Interviewer: What is the target, and where does the binder sit?

Designer: It is a bacterial DUF4258 domain-containing protein, possibly just one domain of it. The site spans strands, neighbouring loops and a helical stretch. The structures and binding effects described here are all computed, not measured.

Interviewer: The target sequence is: MSISEREIISLAKERRIKWSSHAVRRMLERGISREEVLSCLLGDEIIERYPDDLPSPSCLVLGYHKDKPLHVVCAIGQGKLWIITVYRPSPERWSDDFRRRRG

The starting antibody Fv, numbered sequentially along each chain, is: VH: EVKLQESGGGLVQPGGSMKLSCVASGFSLDVVYLSWVRQSPEKGLEWVAEIKAEFRSYATHYAESVKGKFIISRDDSKSRLYLQMNSLRAEDTGIYYCVLPELGPDGLSYWGQGTSVTVSS VL: DIQLTQSPAFMAASPGEKVTITCSVSSSIDTLSLHWYQQKSETSPKPWIYGASNLASGVPVRFSGSGSGTSYSLTISSMEAEDAATYYCQQRNQYPRTFGGGTKLEIK

Predicted structure:
């Protein structure tokens, strides 16, 4: 069963989030706060799904904080929304709307 | 900064057992999967086994050729990956790599240098 | 199991030639699950192209990847001596994860 945007929003509103150690390290390195990630998750759009992970795929969500884009990789596991990694998408690797990879 | 280092290979007789170890440094393991991949002149690269992370209950998967013989495990508190290899045969000879196949948009994997396993009388 | 068939198994190219290596997949997979690795003698494989078309860090722009479904390719627009290596494709769409048999590319 695929992760839905509605599920992500629901878990984020309920604060049922697991901040992985990997994600926290990346957030510190990249100057990204938990507030920014929450803003992204609450207005998110799933832009990629990663089929490497069964029974439930992880996904890449696009969201915004103060009109700046953020990419969050997340998955649902053990009844929580796991934040796997977070980064600011670069225009070198992503389309102008940050939804598609540049080929 | 990210570093994977395998150990435990060597010469072993057919029917024997061997345990490989891999030490991971420079990153957190809590959401990363870990794999063993082997290489021989006859078969090239061959995926052997994979163990998922905590959020996936450390689920394991094996290549058909090693099911029932090999056991993959991890100890995140020690930043280690293991491969217990039993009932070894000549076709298990090769270089064994510890691999971190990172999920996500960067798609980058990290590979150790490999440890050599020779199964010969 | 998903089988990957690489073609050609061996190839030599002169400097400046365009090189195309193919990876044929036995059933359709998501493009984000198709990866390419470069391996030179006496070294570990290096990630080269991930998700079918995205260059790994440090990979020269003369490399490109394309494809979808069951047919994928790696292209070098203009062969250079440093590109001589063995190239492997891999699928991670499902278990077991599988590799192609490799393409050995040499410089003429």
């Amino acid at each position: 069963m695929s992760i839905s945007e509605r599920e992500i929003i629901s878990l984020a509103k309920e604060r049922r989030i697991k901040w992985s150690s990997h994600a926290v390290r990346r957030m510190l390195e990249r100057g990204i706060s938990r507030e920014e990630v929450l803003s992204c998750l609450l207005g998110d759009e799933i832009i990629e799904r990663y089929p490497d992970d069964l029974p439930s795929p992880s996904c890449l969500v696009l969201g915004y904080h103060k009109d700046k884009p953020l990419h969050v990789v997340c998955a649902i596991g053990q009844g929580k929304l796991w934040i796997i990694t977070v980064y600011r998408p670069s225009p070198e690797r992503w389309s102008d709307d940050f939804r598609r990879r540049r080929g | 900064e990210v570093k994977l280092q395998e150990s435990g290979g060597g010469l072993v007789q057919p029917g024997g057992s061997m345990k490989l170890s891999c030490v991971a440094s420079g990153f957190s393991l809590d959401v990363v999967y870990l794999s063993w991949v082997r290489q021989s002149p006859e078969k090239g690269l061959e995926w052997v086994a994979e163990i998922k992370a905590e959020f996936r209950s450390y689920a394991t998967h094996y290549a058909e050729s090693v099911k029932g013989k090999f056991i993959i495990s991890r100890d995140d508190s020690k930043s280690r990956l293991y491969l217990q290899m039993n009932s070894l045969r000549a076709e298990d000879t090769g270089i064994y790599y510890c691999v971190l196949p990172e999920l996500g948009p960067d798609g980058l994997s990290y590979w150790g240098q490999g440890t050599s396993v020779t199964v010969s009388s | 199991d998903i089988q990957l068939t690489q073609s050609p198994a061996f190839m030599a190219a002169s400097p400046g030639e365009k090189v195309t290596i193919t990876c044929s997949v036995s059933s359709s997979i998501d493009t984000l699950s198709l990866h390419w690795y470069q391996q030179k003698s006496e070294t570990s494989p290096k990630p080269w192209i991930y998700g079918a078309s995205n260059l790994a860090s440090g990979v020269p722009v003369r490399f490109s990847g394309s494809g979808s479904g069951t047919s994928y390719s790696l292209t070098i627009s203009s062969m250079e001596a440093e590109d001589a290596a063995t190239y492997y494709c891999q699928q991670r769409n499902q278990y077991p994860r599988t590799f192609g048999g490799g393409t050995k590319l040499e410089i003429k």

Round one makes heavy-chain S28T and G107Q. What do the old residues touch?

Designer: S28, in CDR-H1, rests against target S21 and H22, while G107, in CDR-H3, has no lasting contact. The pair ranks better and becomes the running best. T28 keeps S21, Q107 grazes H22, and heavy-chain D106 gains salt bridges to target R26 and R30. Neither substitution can be credited alone.

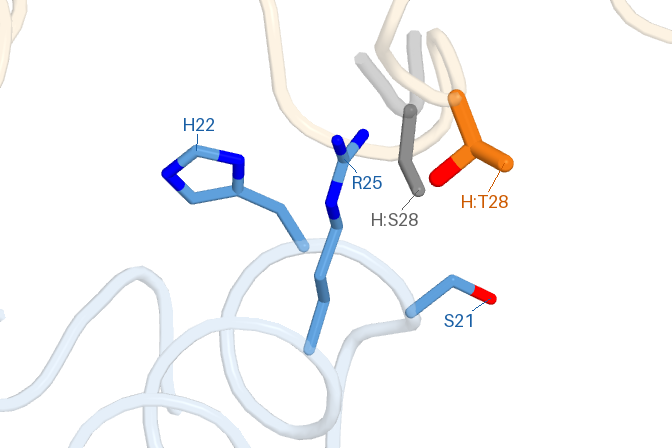
Heavy-chain S28T near target S21, H22 and R25, with the old side chain gray, the new orange and target residues blue. The close-ups each come from a single predicted structure, whose polar contacts are dashed; the description keeps to bonds found in a majority of the models.

Interviewer: What about heavy-chain V31S with Q107M?

Designer: V31, in CDR-H1, packs against target S20, H22, W82 and I84; Q107 only brushes H22. The variant ranks far worse, with no reliable binding mode predicted. Serine may be too small and polar for that largely hydrophobic patch, though methionine could share the blame.

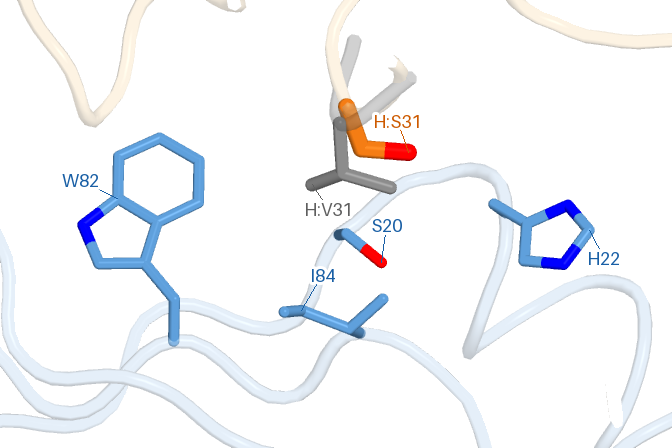
Heavy-chain V31S, overlaid on the earlier pose, with target S20, H22, W82 and I84.

Interviewer: Next come heavy-chain D30E and D106Y.

Designer: D30 hydrogen-bonds to the target backbone at S21 and H22. D106 pairs with target R26 and R30 and contacts T85 and Y87. This design comes out far behind in the prediction, and its placement is uncertain. A longer acid might misalign the backbone bonds, or tyrosine might crowd the site.

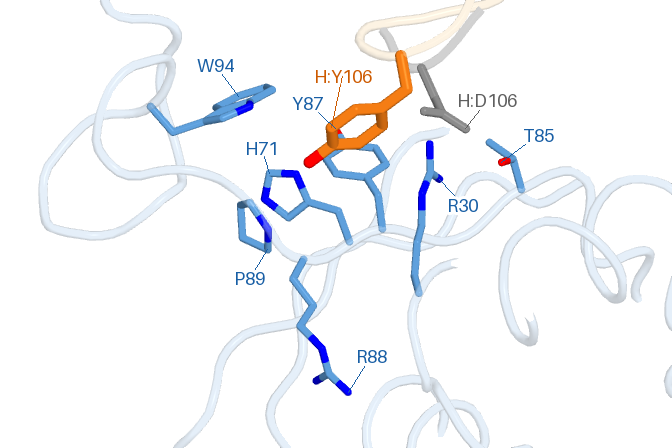
Heavy-chain D106Y, overlaid on the earlier pose, with target residues including R30, T85 and Y87.

Interviewer: And heavy-chain G104D?

Designer: This CDR-H3 glycine just reaches target Y50. Predicted affinity is lower with aspartate. It forms a salt bridge with target R30 and packs against T85, but heavy-chain D106 loses its bonds to R26 and T85. The nearby acids may compete, or the loop may need glycine's flexibility.

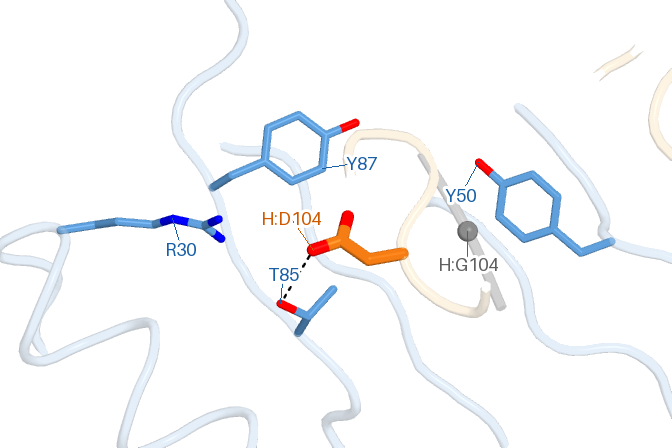
Heavy-chain G104D with target R30, Y50, T85 and Y87.

Interviewer: What does heavy-chain D106I do?

Designer: It removes the aspartate's salt bridges to target R26 and R30 and its hydrogen bond to T85. The ranking is about level, so the running best stays. Isoleucine still packs against T85. Those salt bridges apparently add little overall, perhaps because water competes for the charges.

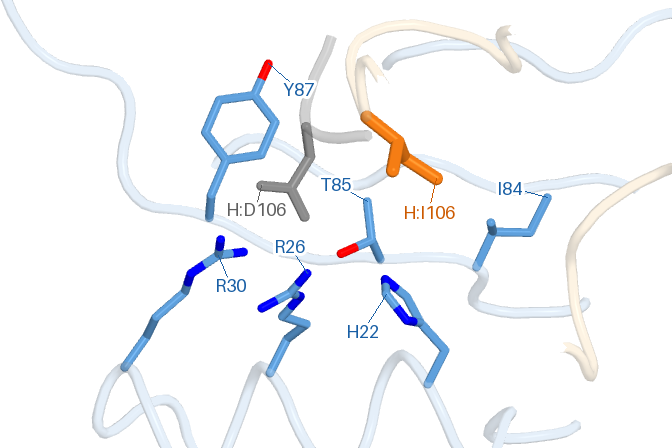
Heavy-chain D106I with target residues including R26, R30 and T85.

Interviewer: Round six is heavy-chain V31M.

Designer: The valine lies against target S20, H22, W82 and I84. With methionine, the design is expected to be a weaker binder. It keeps those neighbours except H22. A compact, branched hydrophobic side chain probably fits here better than a long, flexible one.

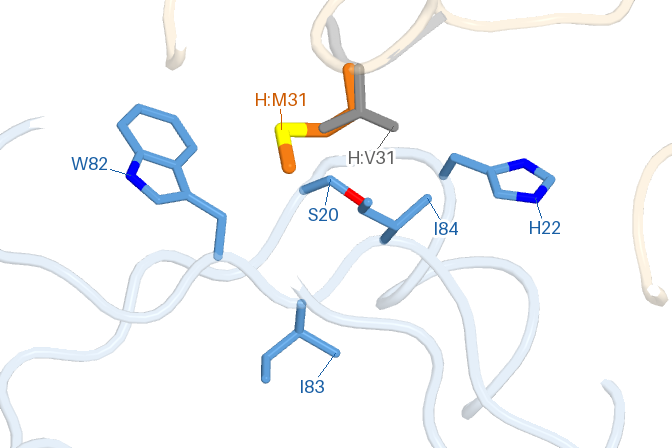
Heavy-chain V31M with target S20, H22, W82, I83 and I84.

Interviewer: How does heavy-chain Y33F fare?

Designer: This CDR-H1 tyrosine packs against target D53 and hydrogen-bonds to it. Phenylalanine comes out ahead in the prediction and joins the running best. The ring still covers D53, and heavy-chain R56 now packs there too. The hydroxyl seems dispensable, perhaps because binder side chains already offer D53 charged partners.

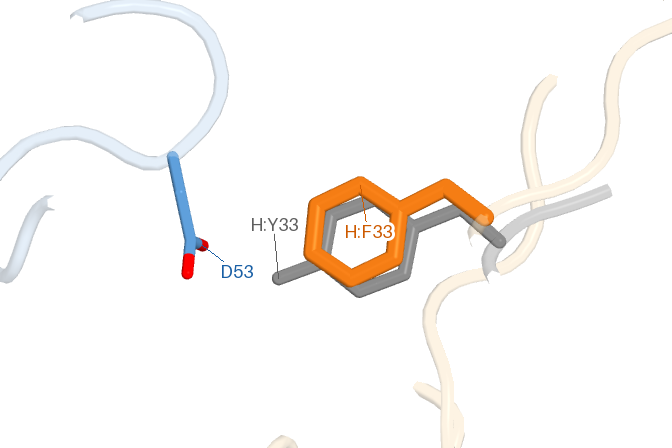
Heavy-chain Y33F beside target D53.

Interviewer: What about light-chain Y50L?

Designer: This framework tyrosine hydrogen-bonds to target R101. Predicted affinity is essentially unchanged, and tyrosine stays. Leucine makes no persistent contact, suggesting that the bond contributes little or that shifts elsewhere compensate.

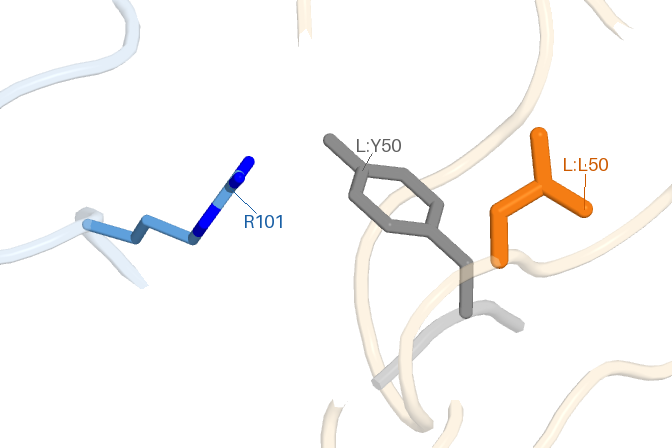
Light-chain Y50L near target R101.

Interviewer: Then light-chain S33N with S53A?

Designer: S33, in CDR-L1, skims target P51, and S53, in CDR-L2, skims target G103. Together the substitutions rank worse. N33 reaches target L54 and A53 remains marginal, while light-chain L32 loses target E48. CDR-L1 may be displaced, but the two effects cannot be separated.

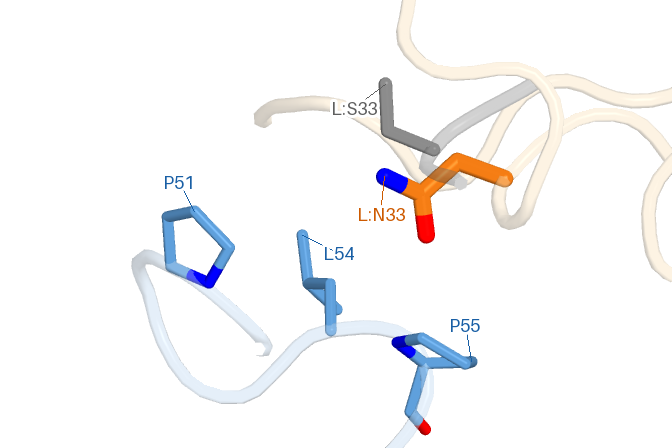
Light-chain S33N with target P51, L54 and P55.

Interviewer: Round ten combines heavy-chain G104D and light-chain R92G.

Designer: G104 lightly touches target Y50 and V73; R92, in CDR-L3, forms a salt bridge with target D52. The combination falls behind in the prediction. D104 bonds to target R26, R30 and T85, but the D52 bridge disappears, as does the one between heavy-chain K52 and target D53. Since G104D also lost alone, the cost of R92G is unclear.

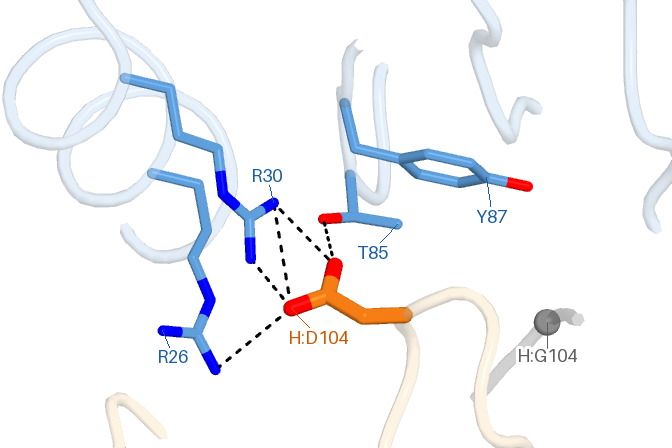
Heavy-chain G104D, with the old binder overlaid on the new pose, near target R26, R30, T85 and Y87.

Interviewer: What happens with heavy-chain R56K?

Designer: This CDR-H2 arginine forms a salt bridge with target D53 and hydrogen-bonds to the target backbone at S56 and I76. Lysine gives a lower predicted affinity. It merely brushes target S58, and heavy-chain K52 loses its D53 bridge too. Charge alone seems insufficient: arginine's broad guanidinium group can bond in several directions at once.

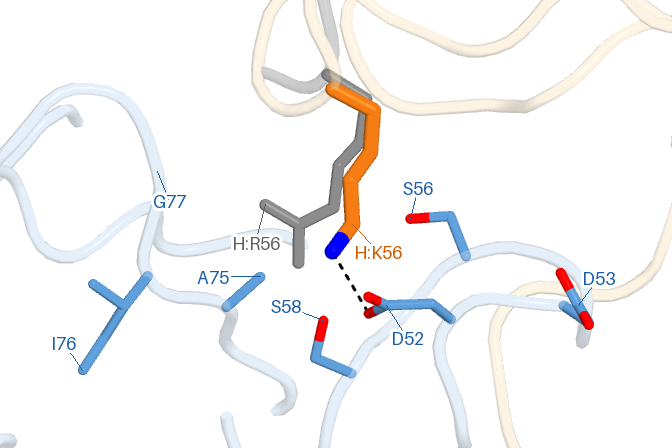
Heavy-chain R56K with target residues including D53, S56, S58 and I76.

Interviewer: And heavy-chain S57R with light-chain S33G?

Designer: The CDR-H2 serine hardly reaches target Q78, and the light-chain serine hardly reaches target P51. This pair is expected to be a stronger binder, and both enter the running best. R57 packs against Q78, while G33 stays peripheral. Arginine's reach may help, but its contribution is not isolated.

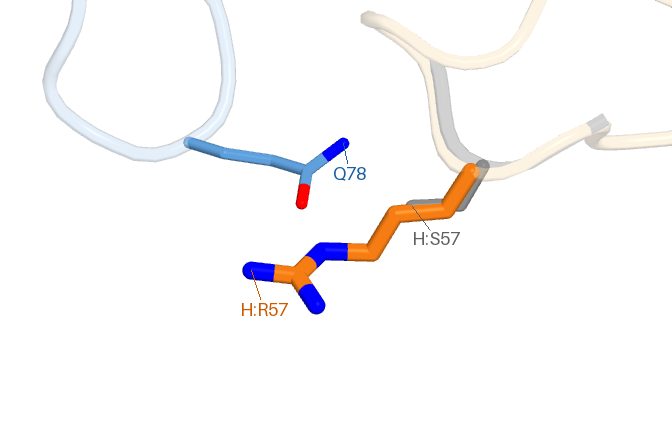
Heavy-chain S57R beside target Q78.

Interviewer: Next is heavy-chain P101H.

Designer: This CDR-H3 proline has no stable contact with the target. Histidine ranks better and is carried forward, although it makes none either. Heavy-chain P105 and D106 gain bonds to target R101, and heavy-chain Q107 settles against target Y50. The effect is probably indirect, with the loop rearranging once proline's constraint is gone.

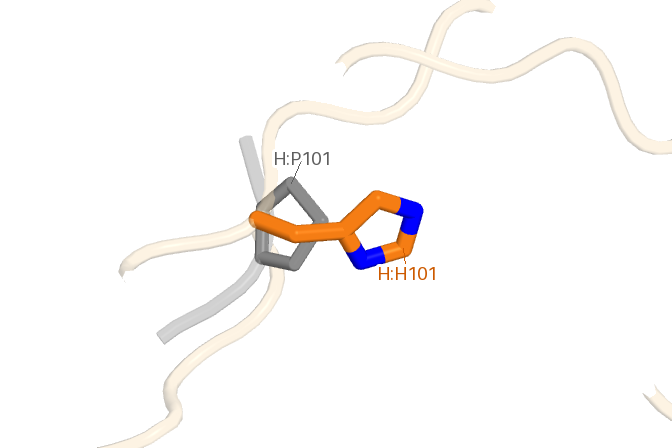
Heavy-chain P101H, with no target residue near enough to draw.

Interviewer: What about heavy-chain F33K?

Designer: The phenylalanine lies against target D53. Predicted affinity is far lower with lysine, even though it forms a salt bridge with target D52. Losing the ring's packing and adding charge near other basic binder residues may outweigh that bridge.

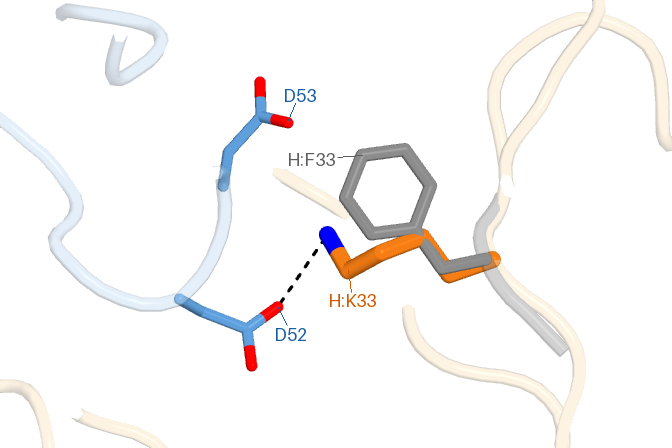
Heavy-chain F33K with target D52 and D53.

Interviewer: And light-chain R97F?

Designer: This CDR-L3 arginine packs against target D52 and hydrogen-bonds to its backbone. The substitution ranks worse. Phenylalanine contacts target D52 and L54 but cannot donate that bond, which this acidic loop seems to prefer over extra hydrophobic surface.

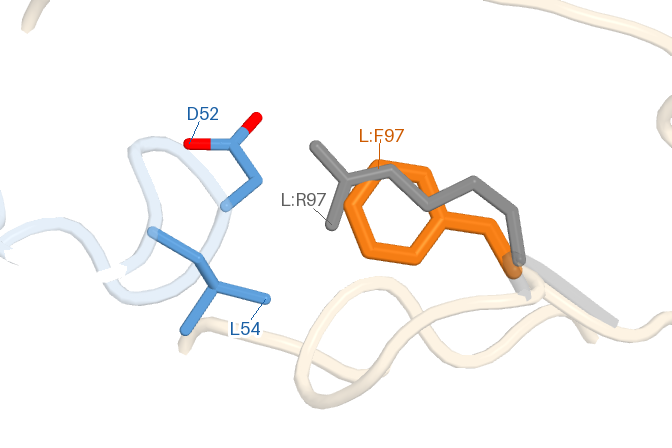
Light-chain R97F with target D52 and L54.

Interviewer: What does light-chain G33V do?

Designer: The glycine only grazes target P51. The prediction is roughly a tie, so glycine remains. Valine packs against target P51 and D52, while light-chain L32 and R92 lose packing on those same residues. It appears to trade contacts rather than add them.

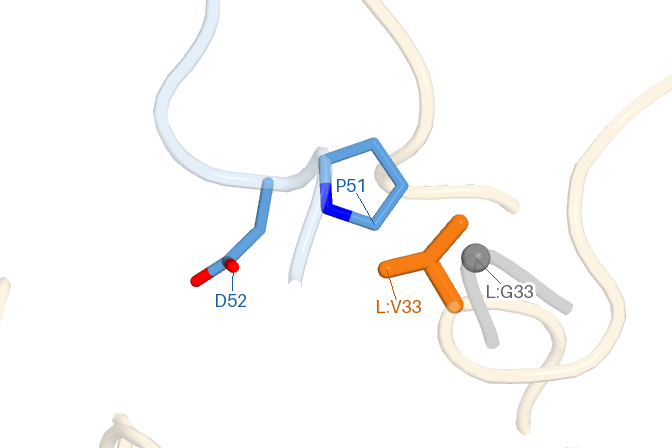
Light-chain G33V with target P51 and D52.

Interviewer: And heavy-chain R57K with L103W?

Designer: R57 rests against target Q78, and L103, in CDR-H3, against target I84. The result is predicted to be a weaker binder. K57 keeps Q78, and W103 spreads onto target Y50, D53 and S58 as well, but heavy-chain D106 loses its bridge to target R101. The bulky ring may disturb the loop, though lysine could also contribute.

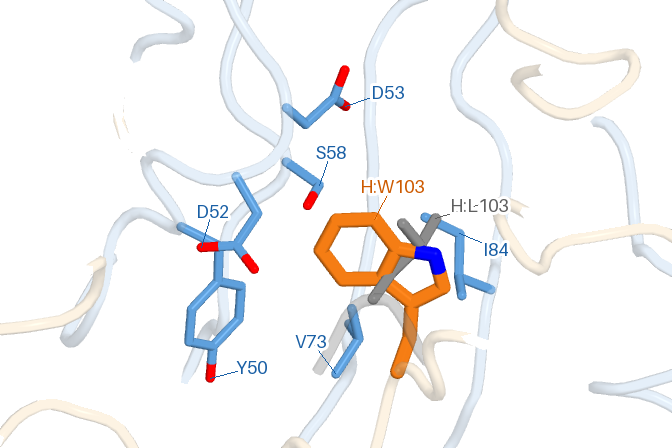
Heavy-chain L103W with target residues including Y50, D53, S58 and I84.

Interviewer: Which design is best overall?

Designer: The one from round thirteen, carrying heavy-chain S28T, Y33F, S57R, P101H and G107Q, plus light-chain S33G. It ranks far better than the start, and its interface is confidently predicted.

Its sequence is: VH: EVKLQESGGGLVQPGGSMKLSCVASGFTLDVVFLSWVRQSPEKGLEWVAEIKAEFRRYATHYAESVKGKFIISRDDSKSRLYLQMNSLRAEDTGIYYCVLHELGPDQLSYWGQGTSVTVSS VL: DIQLTQSPAFMAASPGEKVTITCSVSSSIDTLGLHWYQQKSETSPKPWIYGASNLASGVPVRFSGSGSGTSYSLTISSMEAEDAATYYCQQRNQYPRTFGGGTKLEIK

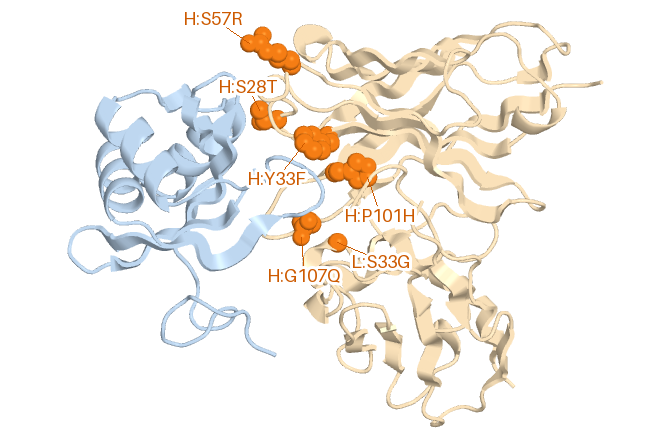
The final complex, with the target pale blue, the binder pale orange and the changed side chains as orange spheres.

Interviewer: So what does this target want from a binder?

Designer: The predictions favor arginine at heavy-chain 56 and light-chain 97, bonding to the target's acidic D52 and D53 loop, with phenylalanine at heavy-chain 33 covering D53. Heavy-chain K52 and light-chain R92 also pair with those acids. Against the target's W82 and I84 patch, they favor compact valine at heavy-chain 31, alongside heavy-chain F55, while heavy-chain D30 holds the target backbone at S21 and H22.

In CDR-H3, they favor glycine over aspartate at 104 and histidine over proline at 101. Heavy-chain T28, R57 and Q107 and light-chain G33 have support as parts of pairs. Heavy-chain 106 and light-chain 33 and 50 tolerate some change. They argue against lysine at heavy-chain 33 or 56, methionine at heavy-chain 31, phenylalanine at light-chain 97, and adding salt bridges or bulk at the expense of existing contacts.